# Nanobody variants against a DUF503 domain-containing protein

The target is a bacterial DUF503 domain-containing protein.

Target sequence: MHIAILTLTFSLPGCGSLKEKRQRMVGLHARFGNTPSVAVCESGERDRHDASEWTLVVVGLSKREVESLCSQIEDKIERTVDARVMNVEREFV

Starting nanobody, numbered sequentially along the chain: EVQVVESGGGLVQPGGSLRLSCAASGFTIDTPRVLMAWYRQAPGNQHERVAIITYDGGTAYRDSVKGRFTISRDNAKNTGYLQMNSLKSEDTAVYYCATFVIVSGGTITLTMYWGQGTQVTVSS

Predicted complex (target, then binder):
Amino acid sequence: MHIAILTLTFSLPGCGSLKEKRQRMVGLHARFGNTPSVAVCESGERDRHDASEWTLVVVGLSKREVESLCSQIEDKIERTVDARVMNVEREFV
Amino acid sequence: EVQVVESGGGLVQPGGSLRLSCAASGFTIDTPRVLMAWYRQAPGNQHERVAIITYDGGTAYRDSVKGRFTISRDNAKNTGYLQMNSLKSEDTAVYYCATFVIVSGGTITLTMYWGQGTQVTVSS
Repeated sequence: MHIAILTLTFSLPGCGSLKEKRQRMVGLHARFGNTPSVAVCESGERDRHDASEWTLVVVGLSKREVESLCSQIEDKIERTVDARVMNVEREFV
Repeated sequence: EVQVVESGGGLVQPGGSLRLSCAASGFTIDTPRVLMAWYRQAPGNQHERVAIITYDGGTAYRDSVKGRFTISRDNAKNTGYLQMNSLKSEDTAVYYCATFVIVSGGTITLTMYWGQGTQVTVSS
């Protein structure tokens, strides 16, 4: 079993409330709900409306599979999430 | 009741050592579904993960603590640890234990449990 920890830091310029942030970020769960090898949660900046940190745990049968999934996740987030990606860290454990 | 509780923080001189403990209750860490991590937050900064450990002993460390900090877990005692050696003033922060619990169902979800934090102060 191979595990990667993917940590994404977001900026939400012009976001004026935590309710608005929640609405803009809701698609993160929805976009990965059909990806059974991926678990996701907001892991930081929960009390800020203009920033968010999310952590994904990506599991696979090989390191190559996990690397491919991480790349697909990063690409999909950058294209679809209503927030600016400021940083992406990928750590294998 | 599900919780994690940190202990072992304190005041220490530069070059000193501390060992932090994270006791879990209300759930078991003795499963591959639980990852344990330590985060820290200094005043005015975003929190940062300093170490993470898997059930099988896989680890990752922030570059600024590599070689100085060691994360471990005792699954039978339901407790995680952070051994901090060669402490520097920039290590001053509140340290938080976090657990990532992987829950399977129709989709795989992640739940985090956070402790309330323990202060580490490194000062001459």

All structures and binding outcomes here are computed predictions, and none comes from an experiment.

1. A60L, in CDR2, is predicted to weaken binding. The binder's Ala60 rests against target Glu91, whereas the leucine design has no reliably modelled pose. A methyl group may be about all that fits beside this glutamate. The starting nanobody remains the working design.

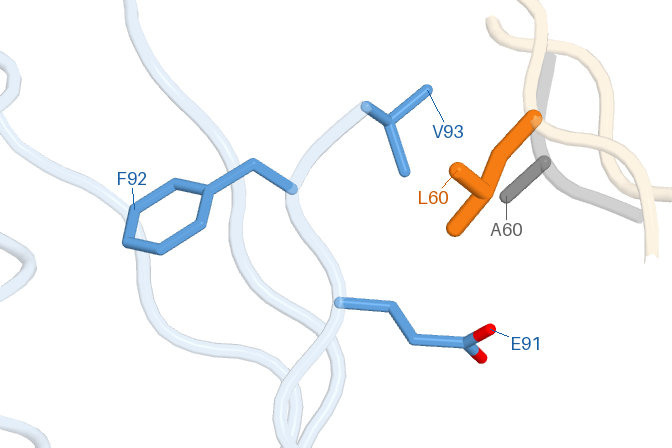
A60L beside target Glu91, Phe92 and Val93, with the old side chain in gray, the new one in orange and target residues in blue. Throughout, dashed lines are the polar contacts of just the one model drawn; the description keeps to bonds found in a majority of the models.

2. I102S/M112N, both in CDR3, is predicted to weaken binding greatly. The binder's Ile102 only grazes target Val57, while its Met112 lies against target Cys41 and Ser43. With both made polar, the nanobody cannot be placed with confidence. Lost hydrophobic packing is a plausible cause, though neither mutation can be singled out, and both are dropped.

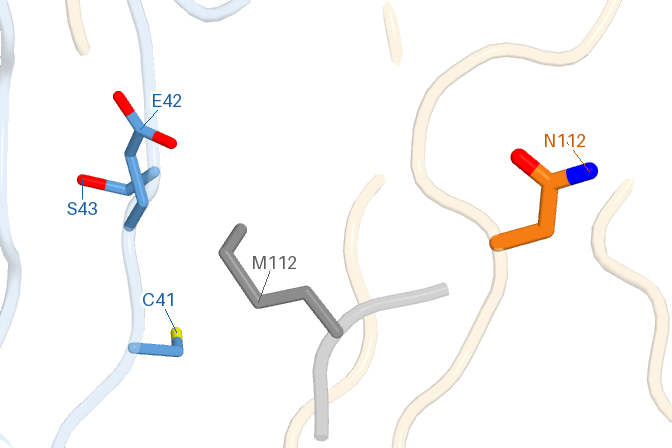
M112N, overlaid on the earlier design's pose, with target Cys41, Glu42 and Ser43.

3. With G58L/I102M, predicted binding is much weaker. The binder's Gly58 and Ile102 make only marginal contact with target Val93 and Val57, respectively, and the new complex is too uncertain to interpret. Leucine may be too bulky a replacement for glycine, or flexible methionine may fit poorly. Neither is kept.

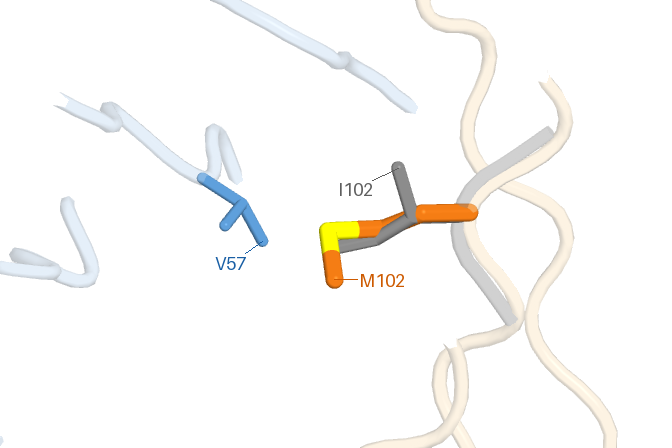
I102M beside target Val57.

4. T54I/A60V is predicted to weaken binding sharply. In the working design, Thr54 meets target Val93 and Ala60 meets target Glu91; the new design has no dependable pose. Both mutations add bulk where CDR2 lies against the end of the target chain, which suggests crowding. The pair is discarded.

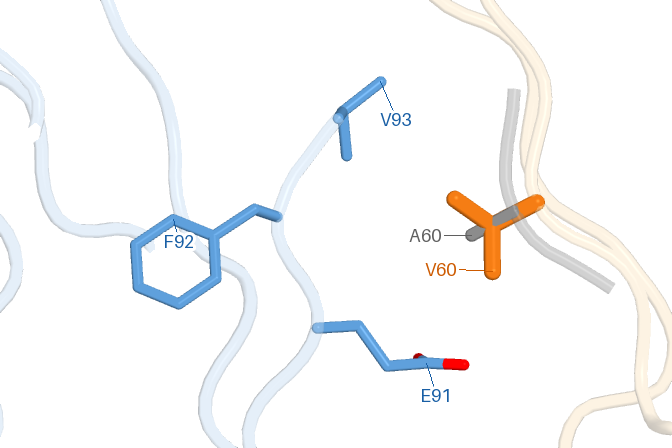
A60V with target Glu91, Phe92 and Val93.

5. T54Y on its own is predicted to weaken binding greatly. The binder's compact Thr54 sits against target Val93, and with tyrosine there the bound arrangement becomes uncertain. An aromatic ring probably needs more room than this site offers, so threonine stays.

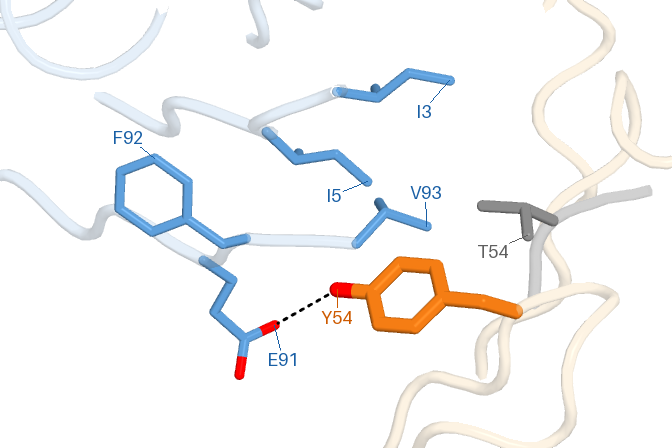
T54Y among target Ile3, Ile5, Glu91, Phe92 and Val93.

6. For T54Y/T107Y, the prediction is far weaker binding. Beforehand, the binder's Thr54 contacts target Val93 and its Thr107 just brushes target Gly33; afterwards, no contacts can be trusted. The second tyrosine does not rescue the first, and its own effect is unknown. The working design is unchanged.

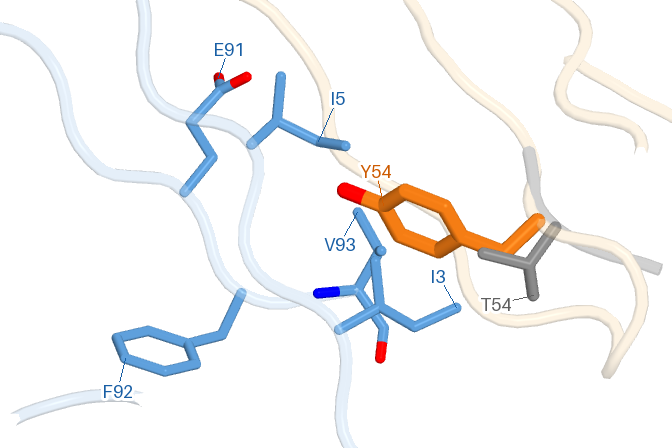
T54Y, overlaid on the earlier design's pose, with target Ile3, Ile5, Glu91, Phe92 and Val93.

7. I108L, in CDR3, is predicted to strengthen binding. The binder's Ile108 covers target Pro36, Ser37 and Ala39, while Leu108 covers Ser37, Val38 and Ala39, a shift from the target's loop toward the adjoining strand. Leucine branches farther from the backbone, which may let it settle better there. Elsewhere, the binder's Ile52 and Ala60 gain contact with target Val93, and its Arg62 forms a salt bridge with target Glu89, although its Gln46 stops packing against target Glu45. This becomes the working design.

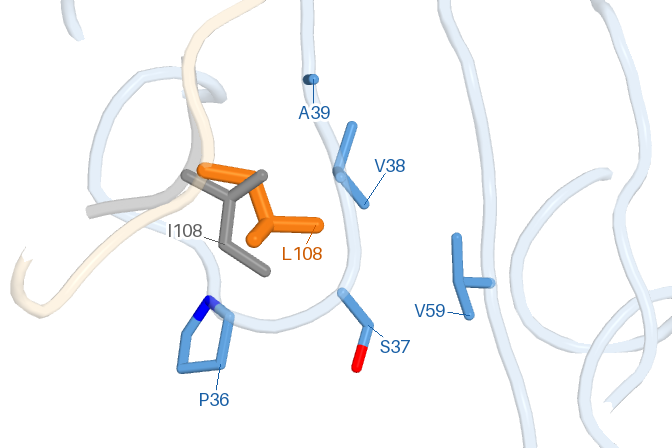
I108L with target Pro36, Ser37, Val38, Ala39 and Val59.

8. T109L is predicted to weaken binding. Binder residue 109 hardly reaches target Ala39 as either threonine or leucine, so the extra hydrophobic surface buys no packing. Meanwhile the binder's Phe100 loses contact with target Ile5 and Val57, perhaps because CDR3 shifts. Thr109 is retained.

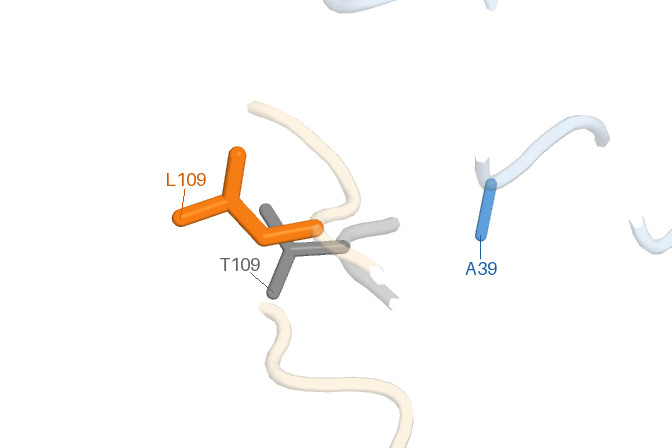
T109L beside target Ala39.

9. G58S/V103T is predicted to strengthen binding. The binder's Ser58 rests against target Val93, which Gly58 only skimmed, and its framework Trp114 gains contact with target Ser43. Binder residue 103 has no lasting target contact before or after. A small side chain at 58 may fill a gap, but the two mutations are not tested separately. Both enter the working design.

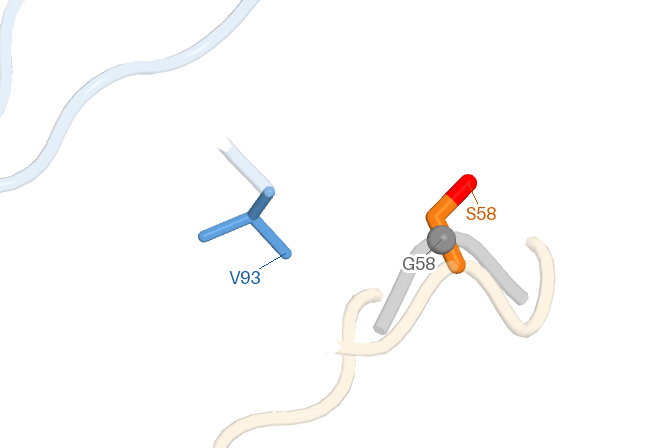
G58S beside target Val93.

10. I102Y brings a large predicted weakening of binding. In the current working design, Ile102 is packed against target Val57, but the tyrosine design cannot be positioned reliably. Its long ring and hydroxyl may be hard to accommodate on this hydrophobic patch. The mutation is dropped.

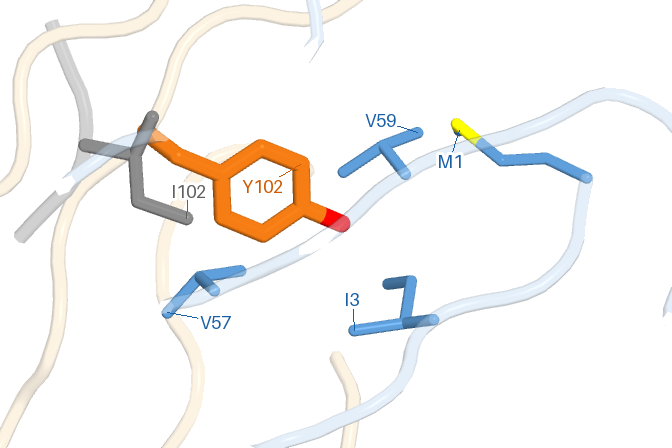
I102Y with target Met1, Ile3, Val57 and Val59.

11. M36I, in CDR1, leaves predicted binding about the same. Neither methionine nor isoleucine at this binder position touches the target consistently. The binder's Thr107 picks up a contact with target Gly33, to no clear benefit, and the working design keeps Met36.

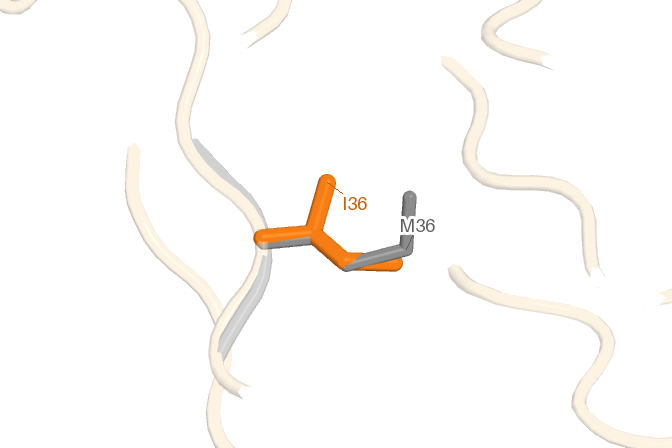
M36I, with no target residue near enough to draw.

12. T54W/L108Y is predicted to weaken binding severely. The working design has Thr54 against target Val93 and Leu108 along target Pro36 through Ala39. With two large aromatics in their place, no trustworthy pose emerges. Crowding at 54 would agree with T54Y, so the contribution of Tyr108 is unclear. Neither mutation is carried forward.

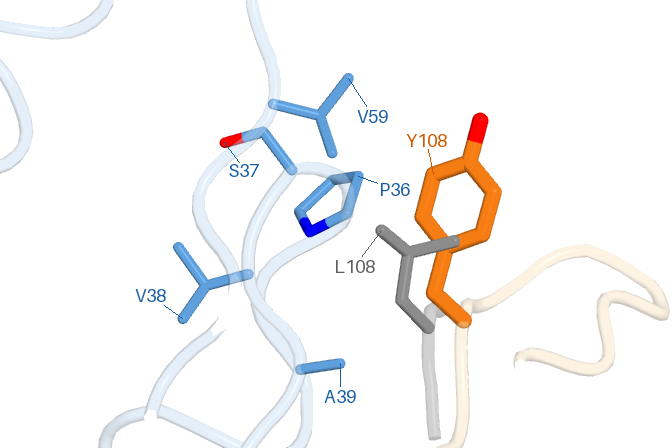
L108Y, overlaid on the earlier design's pose, with target Pro36, Ser37, Val38, Ala39 and Val59.

13. With F100V/T109I, binding is predicted to be far weaker. The binder's Phe100 spans target Ile5, Thr55 and Val57, while its Thr109 scarcely meets target Ala39. The new pose is uncertain. Valine is probably too short to cover what the ring covers, though a hydrophobic residue at 109 may also contribute, as with T109L. Both are set aside.

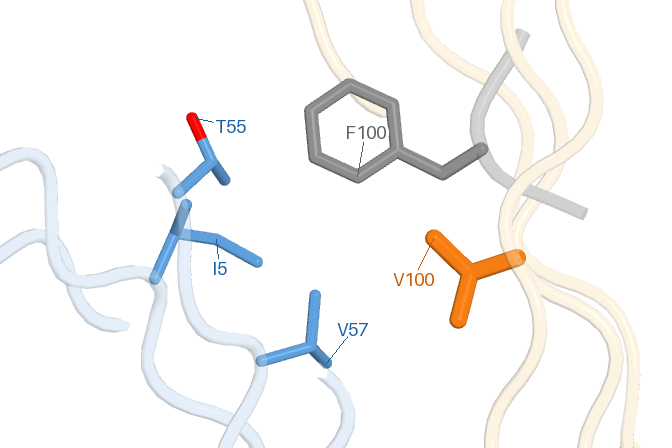
F100V with target Ile5, Thr55 and Val57.

14. I102L is predicted to strengthen binding. Both side chains lie against target Val57, so the contacts alone do not explain the gain. Leucine keeps isoleucine's size and hydrophobicity, and may simply offer a better shape. That would fit the poorer predictions for tyrosine and, in paired mutations, serine and methionine. Leu102 joins the working design.

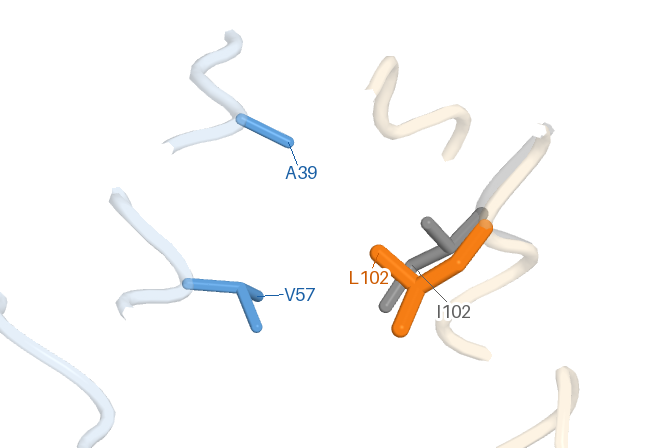
I102L with target Ala39 and Val57.

15. M36I, now applied to the design carrying Leu102, is predicted to make little difference to binding. Binder residue 36 again has no stable contact with the target in either form, which probably explains why this hydrophobic exchange is tolerated. Methionine stays.

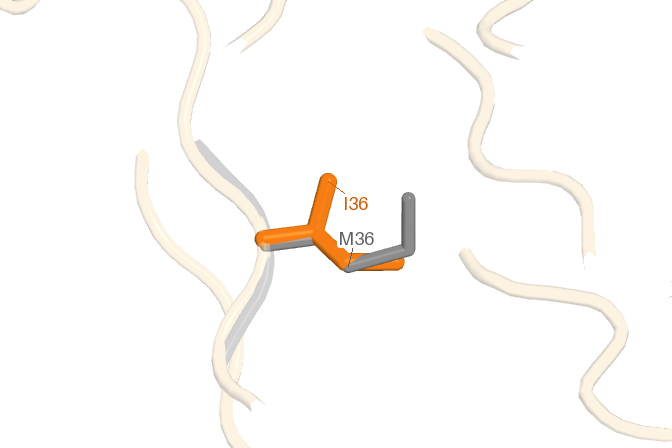
M36I, with no target residue within drawing distance.

16. G106V leaves predicted binding essentially unchanged. Binder residue 106 only brushes target Pro36, with or without a side chain, and neighbouring Thr107 loses its contact with target Asn34. This part of CDR3 seems peripheral to the interface. The mutation is not adopted.

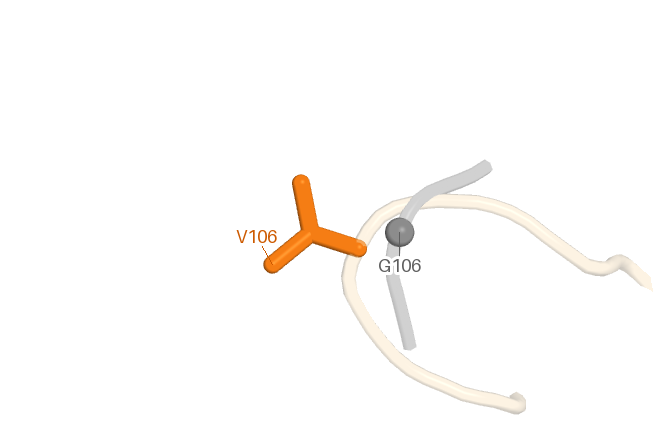
G106V, with no target residue close enough to show.

17. L110I is predicted to weaken binding greatly. The binder's Leu110 sits on target Ala39, Cys41 and Val57. Ile110 keeps these partners and adds target Val40, while the binder's Phe100 loses target Ile5. These changes do not readily explain so large an effect, though branching next to the backbone may disturb how CDR3 is seated. The working design keeps Leu110.

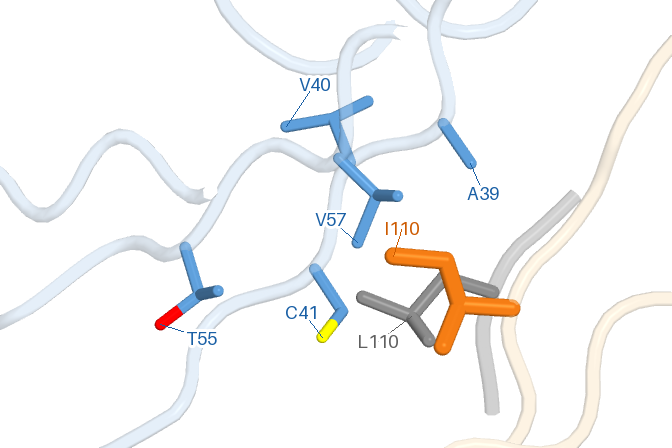
L110I with target Ala39, Val40, Cys41, Thr55 and Val57.

18. T109N has no appreciable effect on predicted binding. The binder's Asn109, like Thr109, makes only glancing contact with target Ala39. Set beside T109L, this suggests that the position accepts a polar side chain more readily than a hydrophobic one. Threonine remains.

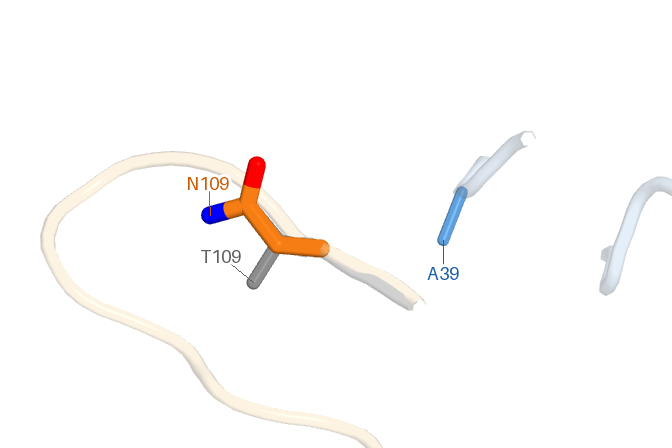
T109N beside target Ala39.

19. T109V/L110S is predicted to weaken binding sharply. The binder's Thr109 is barely within reach of target Ala39, but its Leu110 covers target Ala39, Cys41 and Val57. The new design gives no reliable complex. Serine would probably leave that patch poorly filled, although the valine may share responsibility. Neither mutation is kept.

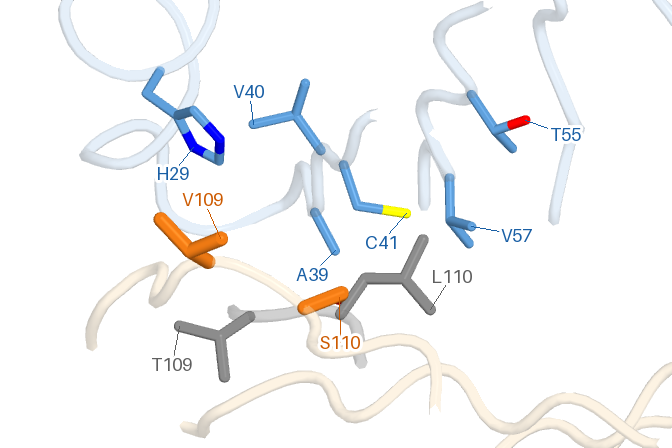
T109V/L110S with target His29, Ala39, Val40, Cys41, Thr55 and Val57.

The best design overall is design 14, which carries G58S/I102L/V103T/I108L. It is predicted to bind much more strongly than the starting nanobody, and its interface is modelled with confidence.

Final sequence: EVQVVESGGGLVQPGGSLRLSCAASGFTIDTPRVLMAWYRQAPGNQHERVAIITYDGSTAYRDSVKGRFTISRDNAKNTGYLQMNSLKSEDTAVYYCATFVLTSGGTLTLTMYWGQGTQVTVSS

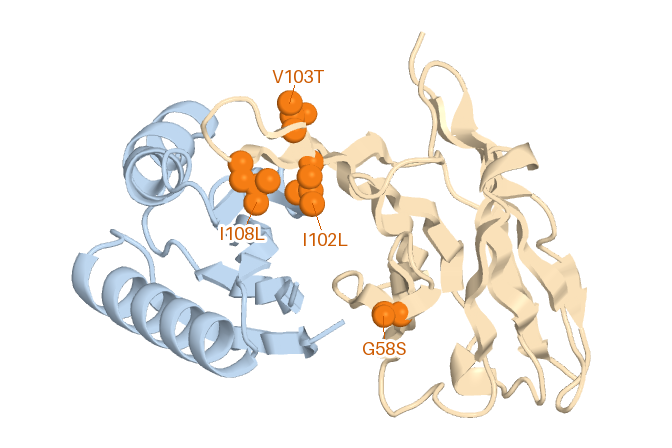
The whole final complex, with the target in pale blue, the binder in pale orange and side chains that differ from the start as orange spheres.

Against this target, the predictions favor a closely fitted hydrophobic CDR3 lying across the strands. The binder's Phe100 covers target Ile5, Thr55 and Val57, and its Met112 meets target Cys41, Ser43 and Thr55. Its Leu102, Leu108 and Leu110 together cover target Ser37 through Ala39, Cys41 and Val57. Leucine is favored over isoleucine at each of these three positions, so shape appears to matter even when size and hydrophobicity are matched.

In CDR2, the predictions favor small side chains, with the binder's Thr54, Ser58 and Ala60 gathered around target Val93 alongside its larger Ile52. The support for Ser58 comes only in combination with Thr103. The framework supplies polar partners, though no mutation tests them: the binder's His47 hydrogen-bonds to target Glu53 and the backbone of target Ser43, its Arg49 hydrogen-bonds to target Thr7 and forms a salt bridge with target Glu91, and its Arg62 pairs with target Glu89.

The predictions argue against extra bulk at binder positions 54 and 60, tyrosine at 102, leucine at 109 and isoleucine at 110. On the less direct evidence of paired mutations, they also disfavor making the binder's Phe100, Leu110 or Met112 smaller or more polar.